# Substitutions in a minibinder against a cyanobacterial exported protein

The binder covers an exposed strand edge, a neighboring helix and a patch of aromatic side chains on its target, an exported protein from Cyanobacteriota. All structures and binding effects here are a prediction model's estimates, plausible but never measured.

Target sequence: MKLFKNYPLIILISFFFFGCDFESPSVSDNQINNSVEITPVDNTSLAQNLPIGAKLLINDQEIELEIAATPQQQSIGLMYRNSLPPNRGMLFPFNPPQTVSFWMKNVSIPLDMIFVSEGVVKNIVKAPPCKVEPCPLFNSNVPIDQVIELAENRSTELKINIGDRINVKMVEDEKKKEN

Starting binder sequence: EKPWEKIPKIPEDFDDYFAHFAIIDDDGVTFYFLVRNDDGELEFYEVRIDNDGNIFLRELDIEE

Backbone model:
């Protein structure tokens, strides 16, 4: 769990693909097998509620999206949320496009992750809560400009498939949105 | 803006609060950590690991 001298947390990514192993089943040594973090009592202050800034329009349905626009907002994501309504989600924009890796540490609800480039769905992941570290990584594998996280199984219910063109509409300029 | 500091490994307490994502580019990998310190205050860090395995850390301004 402890990192090797030349294999810090980046090992989380190489570990699954290169065969370089912590030898133990975690990221941290002495607490590794004990680090199931589904108890967010003291960390609930890290939960964020962001304004709706976009809408996903798909198959006659409208999903309201909070926008995690900054690295800090993206770092928190949906951590410590107890629920996500079926008509809600979170948009993670990346400008310029980035190759990214996502994981579900401290996310207690299952999510559908949709990786998008230029309006086209590149990958869809059904991500369960991470109960035992190390948490699985969900890689975009290509540069993408958006990640959309929805409630469990909503990608299937909305009939979103890899290769589909999807329509994300930004809510009007927030400066003029008063009242 | 805080300068980058080369470090030998990522601090162990970062394992408790690290971010939801990482960015992978041609020059390495970038991680973001939101960490609660001993006084209960939030601190925000950027960690860059280059292709040679060097690790760099800097503190970012925390948002209100």
């Amino acid at each position: 769990m402890k990192l090797f001298k030349n294999y810090p947390l980046i090992i989380l990514i190489s570990f699954f693909f290169f065969g370089c192993d912590f030898e133990s089943p975690s990221v941290s040594d002495n607490q590794i097998n004990n680090s199931v973090e589904i108890t967010p009592v003291d960390n609930t202050s890290l939960a964020q509620n962001l304004p709706i800034g976009a809408k996903l329009l798909i198959n006659d349905q409208e999903i309201e999206l909070e926008i995690a626009a900054t690295p800090q907002q993206q770092s928190i994501g949906l951590m410590y949320r107890n629920s996500l309504p079926p008509n809600r989600g979170m948009l993670f924009p990346f400008n310029p496009p980035q190759t990214v890796s996502f994981w579900m540490k401290n996310v207690s609800i299952p999510l559908d992750m949709i990786f998008v480039s230029e309006g086209v769905v590149k990958n869809i992941v059904k991500a369960p809560p991470c109960k035992v570290e190390p948490c699985p990584l969900f890689n975009s594998n290509v540069p993408i400009d958006q990640v959309i996280e929805l409630a469990e199984n909503r990608s299937t219910e909305l009939k979103i498939n890899i290769g589909d063109r999807i329509n994300v509409k930004m809510v009007e300029d927030e400066k003029k949105k008063e009242n | 803006e805080k300068p980058w500091e080369k470090i030998p490994k990522i601090p162990e307490d970062f394992d408790d609060y690290f971010a939801h994502f990482a960015i992978i580019d041609d020059d390495g990998v970038t991680f973001y950590f939101l960490v609660r310190n001993d006084d209960g205050e939030l601190e925000f860090y950027e960690v860059r690991i280059d292709n040679d395995g060097n690790i760099f850390l800097r503190e970012l301004d925390i948002e209100e």

The first strand of the 64-residue binder and the loop before it pair with the target backbone from Thr99 to Trp103. Its other strands lie over the target helix spanning Pro71 to Ile76. Each mutant is made from the working design and compared with it, and substitutions carry forward only if the mutant ranks better.

## 1. Positions 15, 22 and 49

Changing aspartate 15 to serine, alanine 22 to proline and isoleucine 49 to tyrosine is strongly disfavored by the calculation. The binder can no longer be placed reliably. Proline lacks an amide hydrogen and may break the backbone pairing of position 22 with target Ser101, though its effect is not isolated.

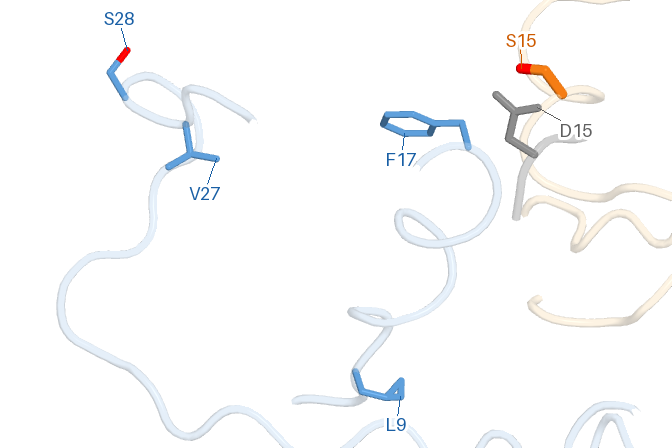
Aspartate 15 to serine, with the old side chain gray, the new one orange, and target Leu9, Phe17, Val27 and Ser28 blue. Only one of the repeated predictions is pictured each time, with dashes for its possible hydrogen bonds; some don't hold up in repeat predictions, and the text doesn't count them.

## 2. Positions 21, 32 and 63

With phenylalanine 21 to tyrosine, tyrosine 32 to phenylalanine and glutamate 63 to aspartate, the mutant ranks worse. Tyr21 adds a hydrogen bond to target Gln74, but the binder shifts. Phe32 only grazes target Pro71, and the shorter Asp63 loses the hydrogen bond to target Thr70.

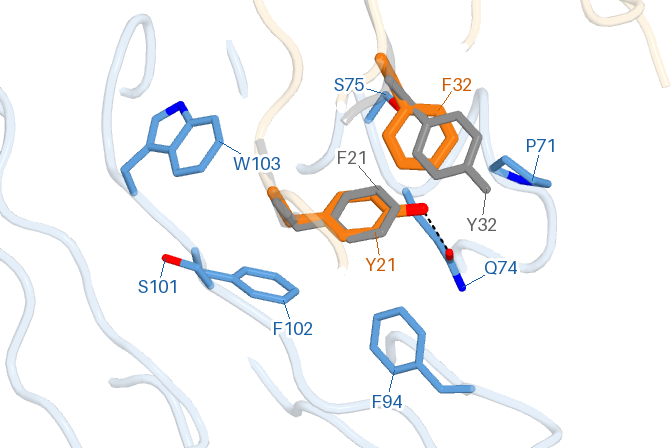
Phenylalanine 21 to tyrosine and tyrosine 32 to phenylalanine, with target Pro71, Gln74 and Phe94.

## 3. Positions 15, 31 and 44

Aspartate 15 to glutamate, phenylalanine 31 to tyrosine and phenylalanine 44 to tryptophan together lower predicted affinity. Trp44 trades target Pro71 for Ser75 and Ile76, and binder positions 15 and 63 lose hydrogen bonds to target Lys105 and Thr70. The larger ring may push the binder out of position.

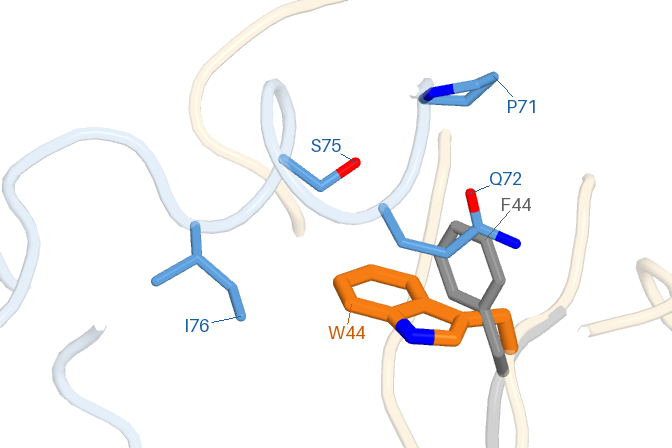
Phenylalanine 44 to tryptophan, with target Pro71, Gln72, Ser75 and Ile76.

## 4. Positions 16 and 44

A mutant combining aspartate 16 to alanine with phenylalanine 44 to tyrosine is far less likely to bind, by the model. Asp16 had little target contact, whereas Phe44 rested on target Pro71 and Gln72. The added hydroxyl may fit poorly there, but no reliable complex emerges to show this.

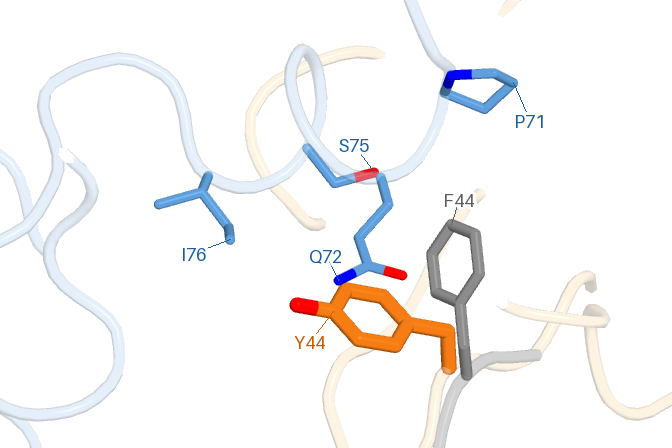
Phenylalanine 44 to tyrosine, laid onto the earlier pose, with target Pro71 and Gln72.

## 5. Positions 10 and 19

Changing isoleucine 10 to leucine and alanine 19 to glycine is strongly favored by the calculation, and the mutant becomes the working design. Gly19 gives up contact with target Ser75 but keeps its backbone hydrogen bond to target Trp103. Position 10 has no persistent contact either way. The contacts do not explain the gain, though glycine may let the loop settle more comfortably.

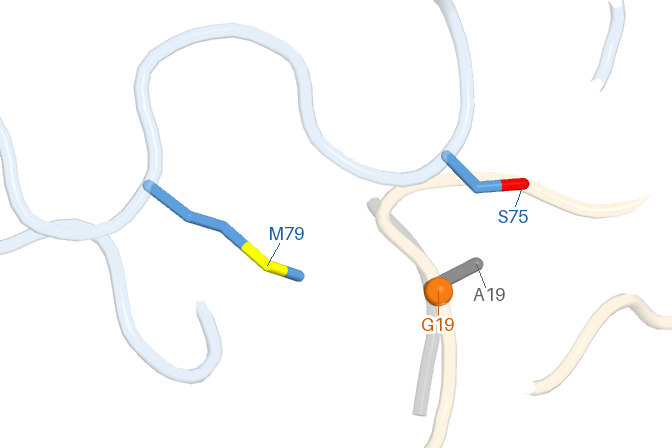
Alanine 19 to glycine, with target Ser75 and Met79.

## 6. Positions 18, 20 and 61

Phenylalanine 18 to glutamine, histidine 20 to arginine and aspartate 61 to proline together raise predicted affinity, and all are kept. Where histidine made a hydrogen bond to target Glu149, Arg20 forms a salt bridge, a plausible source of the gain. It also exchanges target Phe92 and Phe102 for Met79 and Val107. Gln18 stays on target Trp103 and adds Phe17 and Lys105, while binder position 61 remains peripheral.

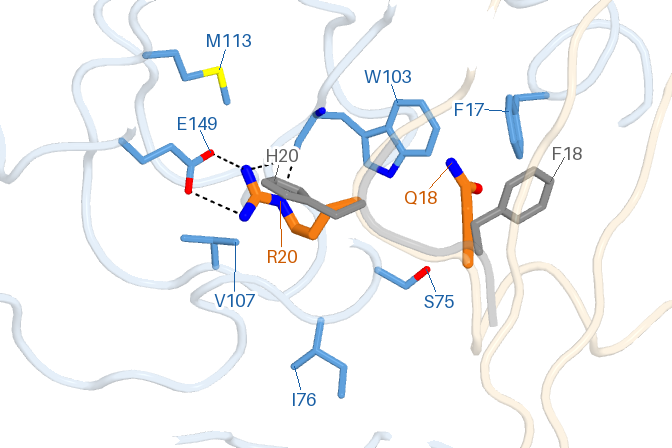
Histidine 20 to arginine and phenylalanine 18 to glutamine, with target Trp103, Val107 and Glu149.

## 7. Positions 21 and 63

With phenylalanine 21 to histidine and glutamate 63 to aspartate, the ranking is essentially unchanged. His21 sits against the same target residues, Gln74, Ser75, Phe94 and Phe102, suggesting that a smaller flat ring suffices. Asp63 here retains the hydrogen bond to target Thr70.

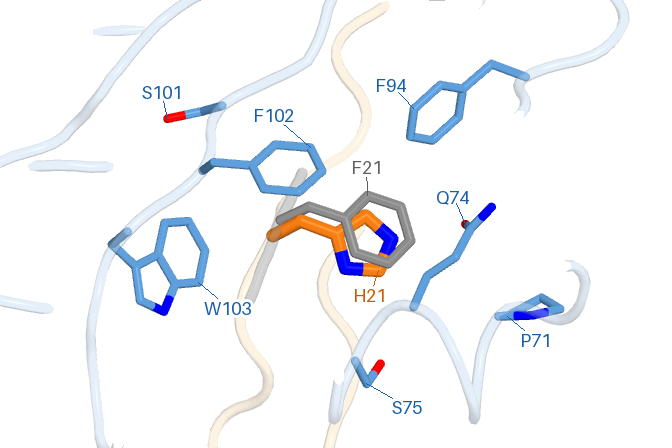
Phenylalanine 21 to histidine, with target Gln74, Ser75, Phe94 and Phe102.

## 8. Positions 21, 32 and 63

Phenylalanine 21 to histidine, tyrosine 32 to phenylalanine and glutamate 63 to aspartate leave predicted affinity about level. All three positions keep their contacts, and Phe32 covers target Pro71 without needing a hydroxyl. This points to Tyr21 as the liability in mutant 2, although the background differs.

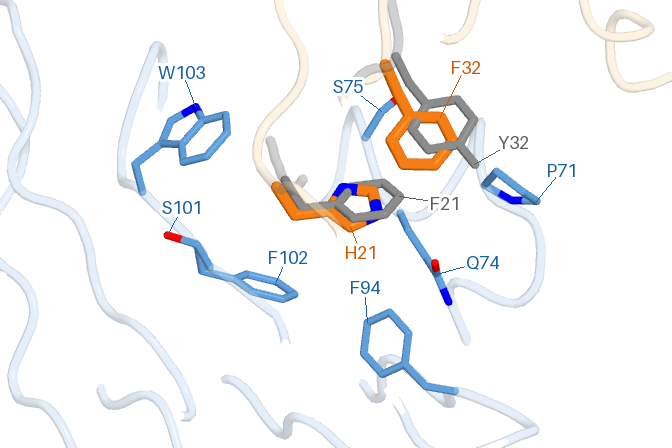
Phenylalanine 21 to histidine and tyrosine 32 to phenylalanine, with target Pro71, Phe94 and Phe102.

## 9. Positions 21 and 44

The combination of phenylalanine 21 to tyrosine and phenylalanine 44 to tyrosine ranks far worse. Tyr21 gains a hydrogen bond to target Gln74, and Tyr44 bonds to target Ser75 and the helix backbone. However, binder Gln18 leaves target Phe17 and Trp103, and binder Glu63 loses its bond to target Thr70. Accommodating the hydroxyls may cost more than their bonds return.

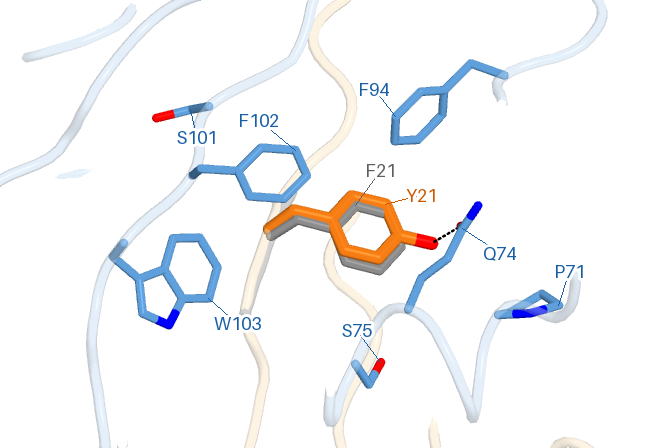
Phenylalanine 21 to tyrosine, with target Gln74, Ser75, Phe94 and Phe102.

## 10. Positions 31, 34 and 62

Changing phenylalanine 31 to methionine, leucine 34 to phenylalanine and isoleucine 62 to proline is neither favored nor disfavored. Phe34 spreads across target Ser75, Ile76 and Met79, while Met31 gives up packing against target Phe16, Phe17 and Trp103. These changes may cancel. Pro62 forfeits only a marginal contact.

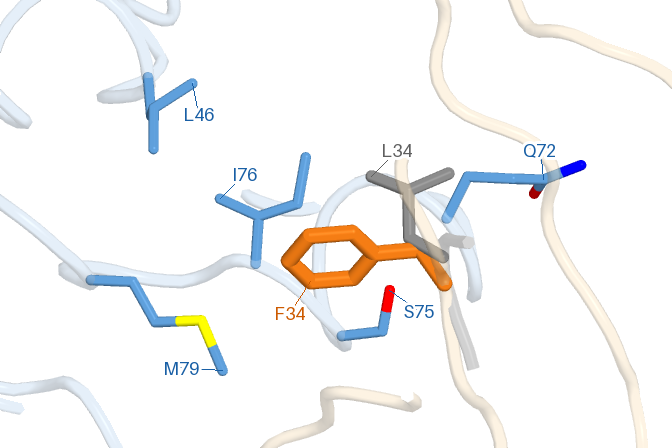
Leucine 34 to phenylalanine, with target Ser75, Ile76 and Met79.

## 11. Positions 15 and 51

With aspartate 15 to glutamine and asparagine 51 to tyrosine, binding is about as likely as before, by the model. Gln15 removes a negative charge near target Glu133 but loses the backbone hydrogen bond to target Lys105, perhaps an even exchange. Tyr51 makes no lasting contact.

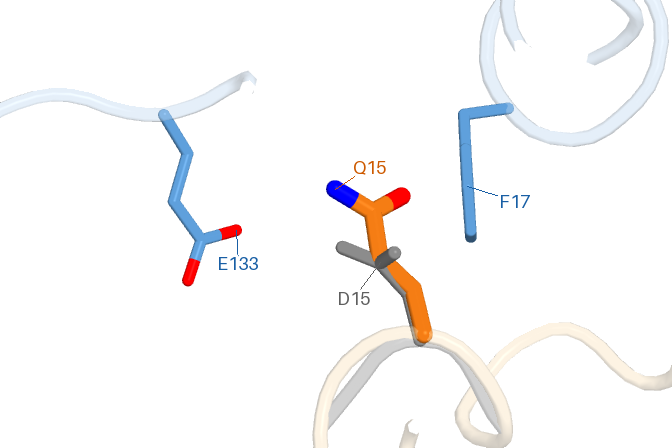
Aspartate 15 to glutamine, the old binder laid onto the new pose, with target Phe17 and Glu133.

## 12. Positions 19, 42 and 64

Glycine 19 to leucine, leucine 42 to glutamate and glutamate 64 to isoleucine sharply lower predicted affinity. Leu19 adds packing against target Trp103, Glu42 abandons a hydrophobic contact with target Leu46, and Ile64 only brushes target Gln72. Losing either glycine's flexibility or the leucine contact could be responsible.

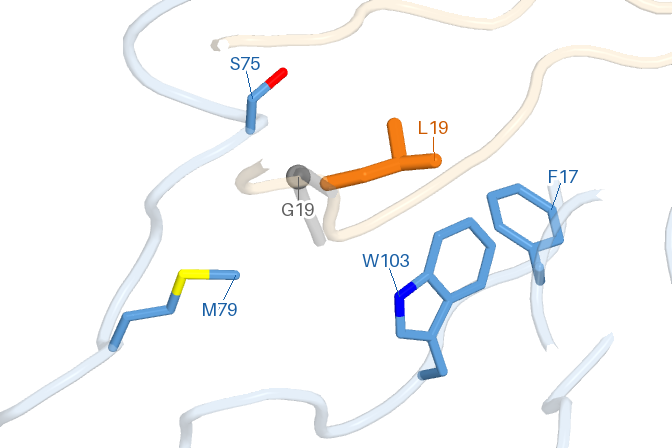
Glycine 19 to leucine, with target Phe17, Ser75, Met79 and Trp103.

## 13. Positions 18 and 22

The mutant with glutamine 18 to leucine and alanine 22 to serine ranks about the same. Leu18 keeps target Trp103 but loses Phe17 and Lys105. Ser22 no longer rests on target Trp103 yet preserves the backbone pairing with target Ser101, which may matter more.

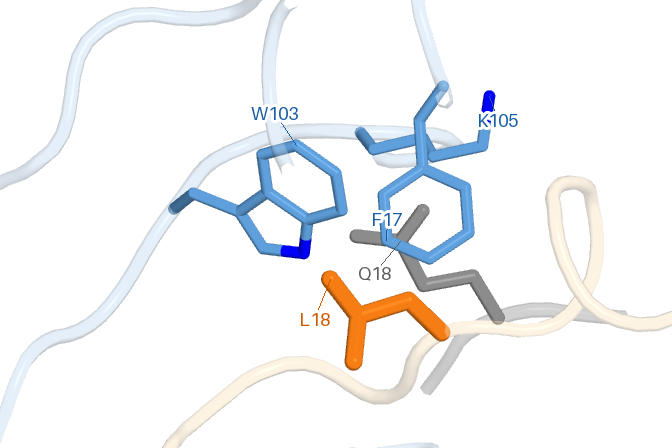
Glutamine 18 to leucine, with target Phe17, Trp103 and Lys105.

## 14. Positions 16 and 20

Changing aspartate 16 to glutamine and arginine 20 to glutamate is heavily disfavored by the calculation. Position 16 stays marginal. Glu20 keeps the backbone pairing but replaces the salt bridge to target Glu149 with a like charge, and the binder shifts. Repulsion is the likely cause.

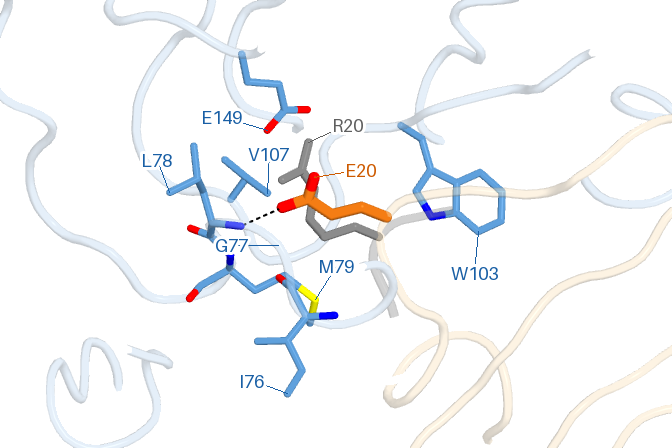
Arginine 20 to glutamate, with target Leu78, Met79, Val107 and Glu149.

## 15. Positions 19, 28 and 36

Glycine 19 to tryptophan, glycine 28 to leucine and arginine 36 to histidine make binding far less likely, by the model. Trp19 takes over target Phe17 and Trp103 from binder Gln18 as the binder moves. Positions 28 and 36 lose only faint contacts. Bulk at position 19 is again suspect, though not isolated.

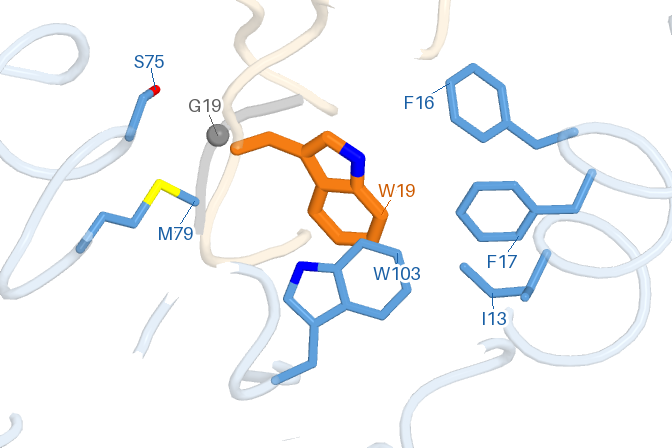
Glycine 19 to tryptophan, with target Phe17, Ser75, Met79 and Trp103.

## 16. Positions 22 and 33

With alanine 22 to serine and phenylalanine 33 to leucine, the mutant ranks better and becomes the working design. Ser22 still pairs with target Ser101, and Leu33 loses a glancing contact with target Phe16. The binder shifts, giving Asp16 a salt bridge to target Lys105 and bringing Arg20 against target Phe102. Since Ser22 brought no gain in mutant 13, Leu33 may help indirectly.

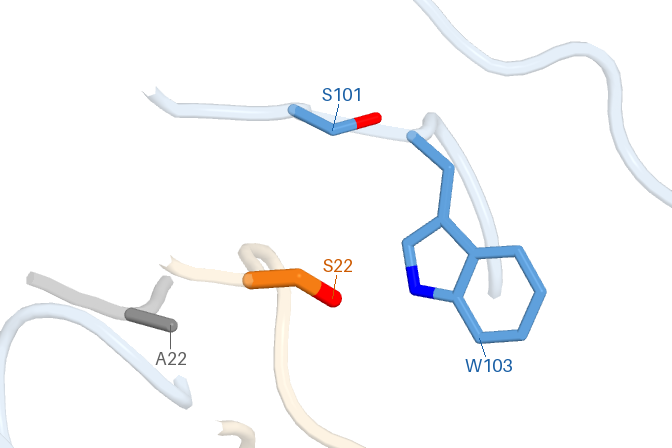
Alanine 22 to serine, with target Ser101 and Trp103.

## 17. Positions 18 and 35

Glutamine 18 to tyrosine and valine 35 to methionine give lower predicted affinity. Tyr18 reaches beyond target Trp103 to Leu9, Ile13 and Lys105, while binder Met35 stays outside the interface. The binder moves, and its Asp16 salt bridge and Arg20 contact with target Phe102 disappear, which may outweigh the added packing.

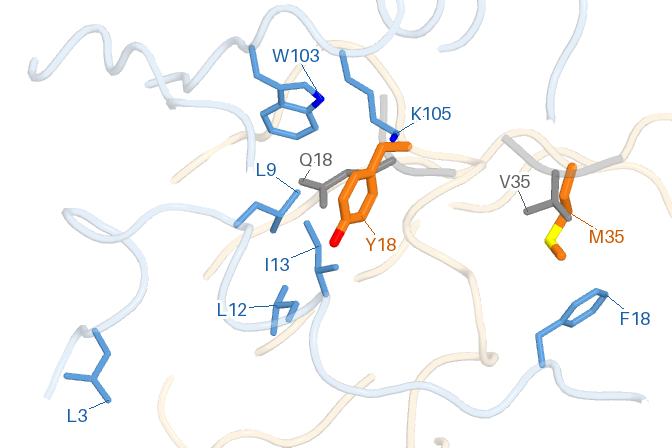
Glutamine 18 to tyrosine and valine 35 to methionine, with target Leu9, Ile13, Trp103 and Lys105.

## What the predictions favor

Mutant 16 is the best design overall, ranking far better than the start with a confidently predicted interface. It carries Leu10, Gln18, Gly19, Arg20, Ser22, Leu33 and Pro61.

Final binder sequence: EKPWEKIPKLPEDFDDYQGRFSIIDDDGVTFYLLVRNDDGELEFYEVRIDNDGNIFLRELPIEE

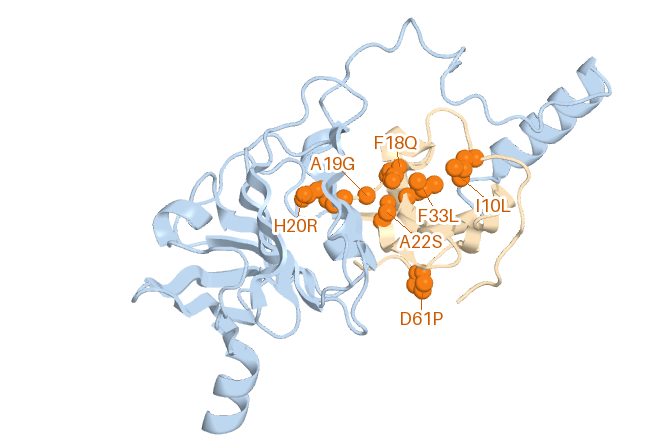
The final complex, with the target pale blue, the binder pale orange and side chains that differ from the start as orange spheres.

The predictions favor a binder whose backbone at positions 19, 20, 22 and 24 bonds to target Trp103, Ser101 and Thr99. The best designs have glycine at 19 and a long, positive arginine at 20 facing target Glu149. Position 21 suits phenylalanine or histidine against target Phe94 and Phe102. An aromatic ring at 32, a hydrophobic residue at 34 and phenylalanine at 44 cover the target helix, while binder Leu42 meets target Leu46 and an acidic residue at 63 bonds to target Thr70.

Because substitutions came in groups, individual liabilities are inferred. The predictions argue against proline in the pairing strand, bulk at 19, negative charge at 20, tyrosine at 21, and tyrosine or tryptophan at 44, even where these add contacts.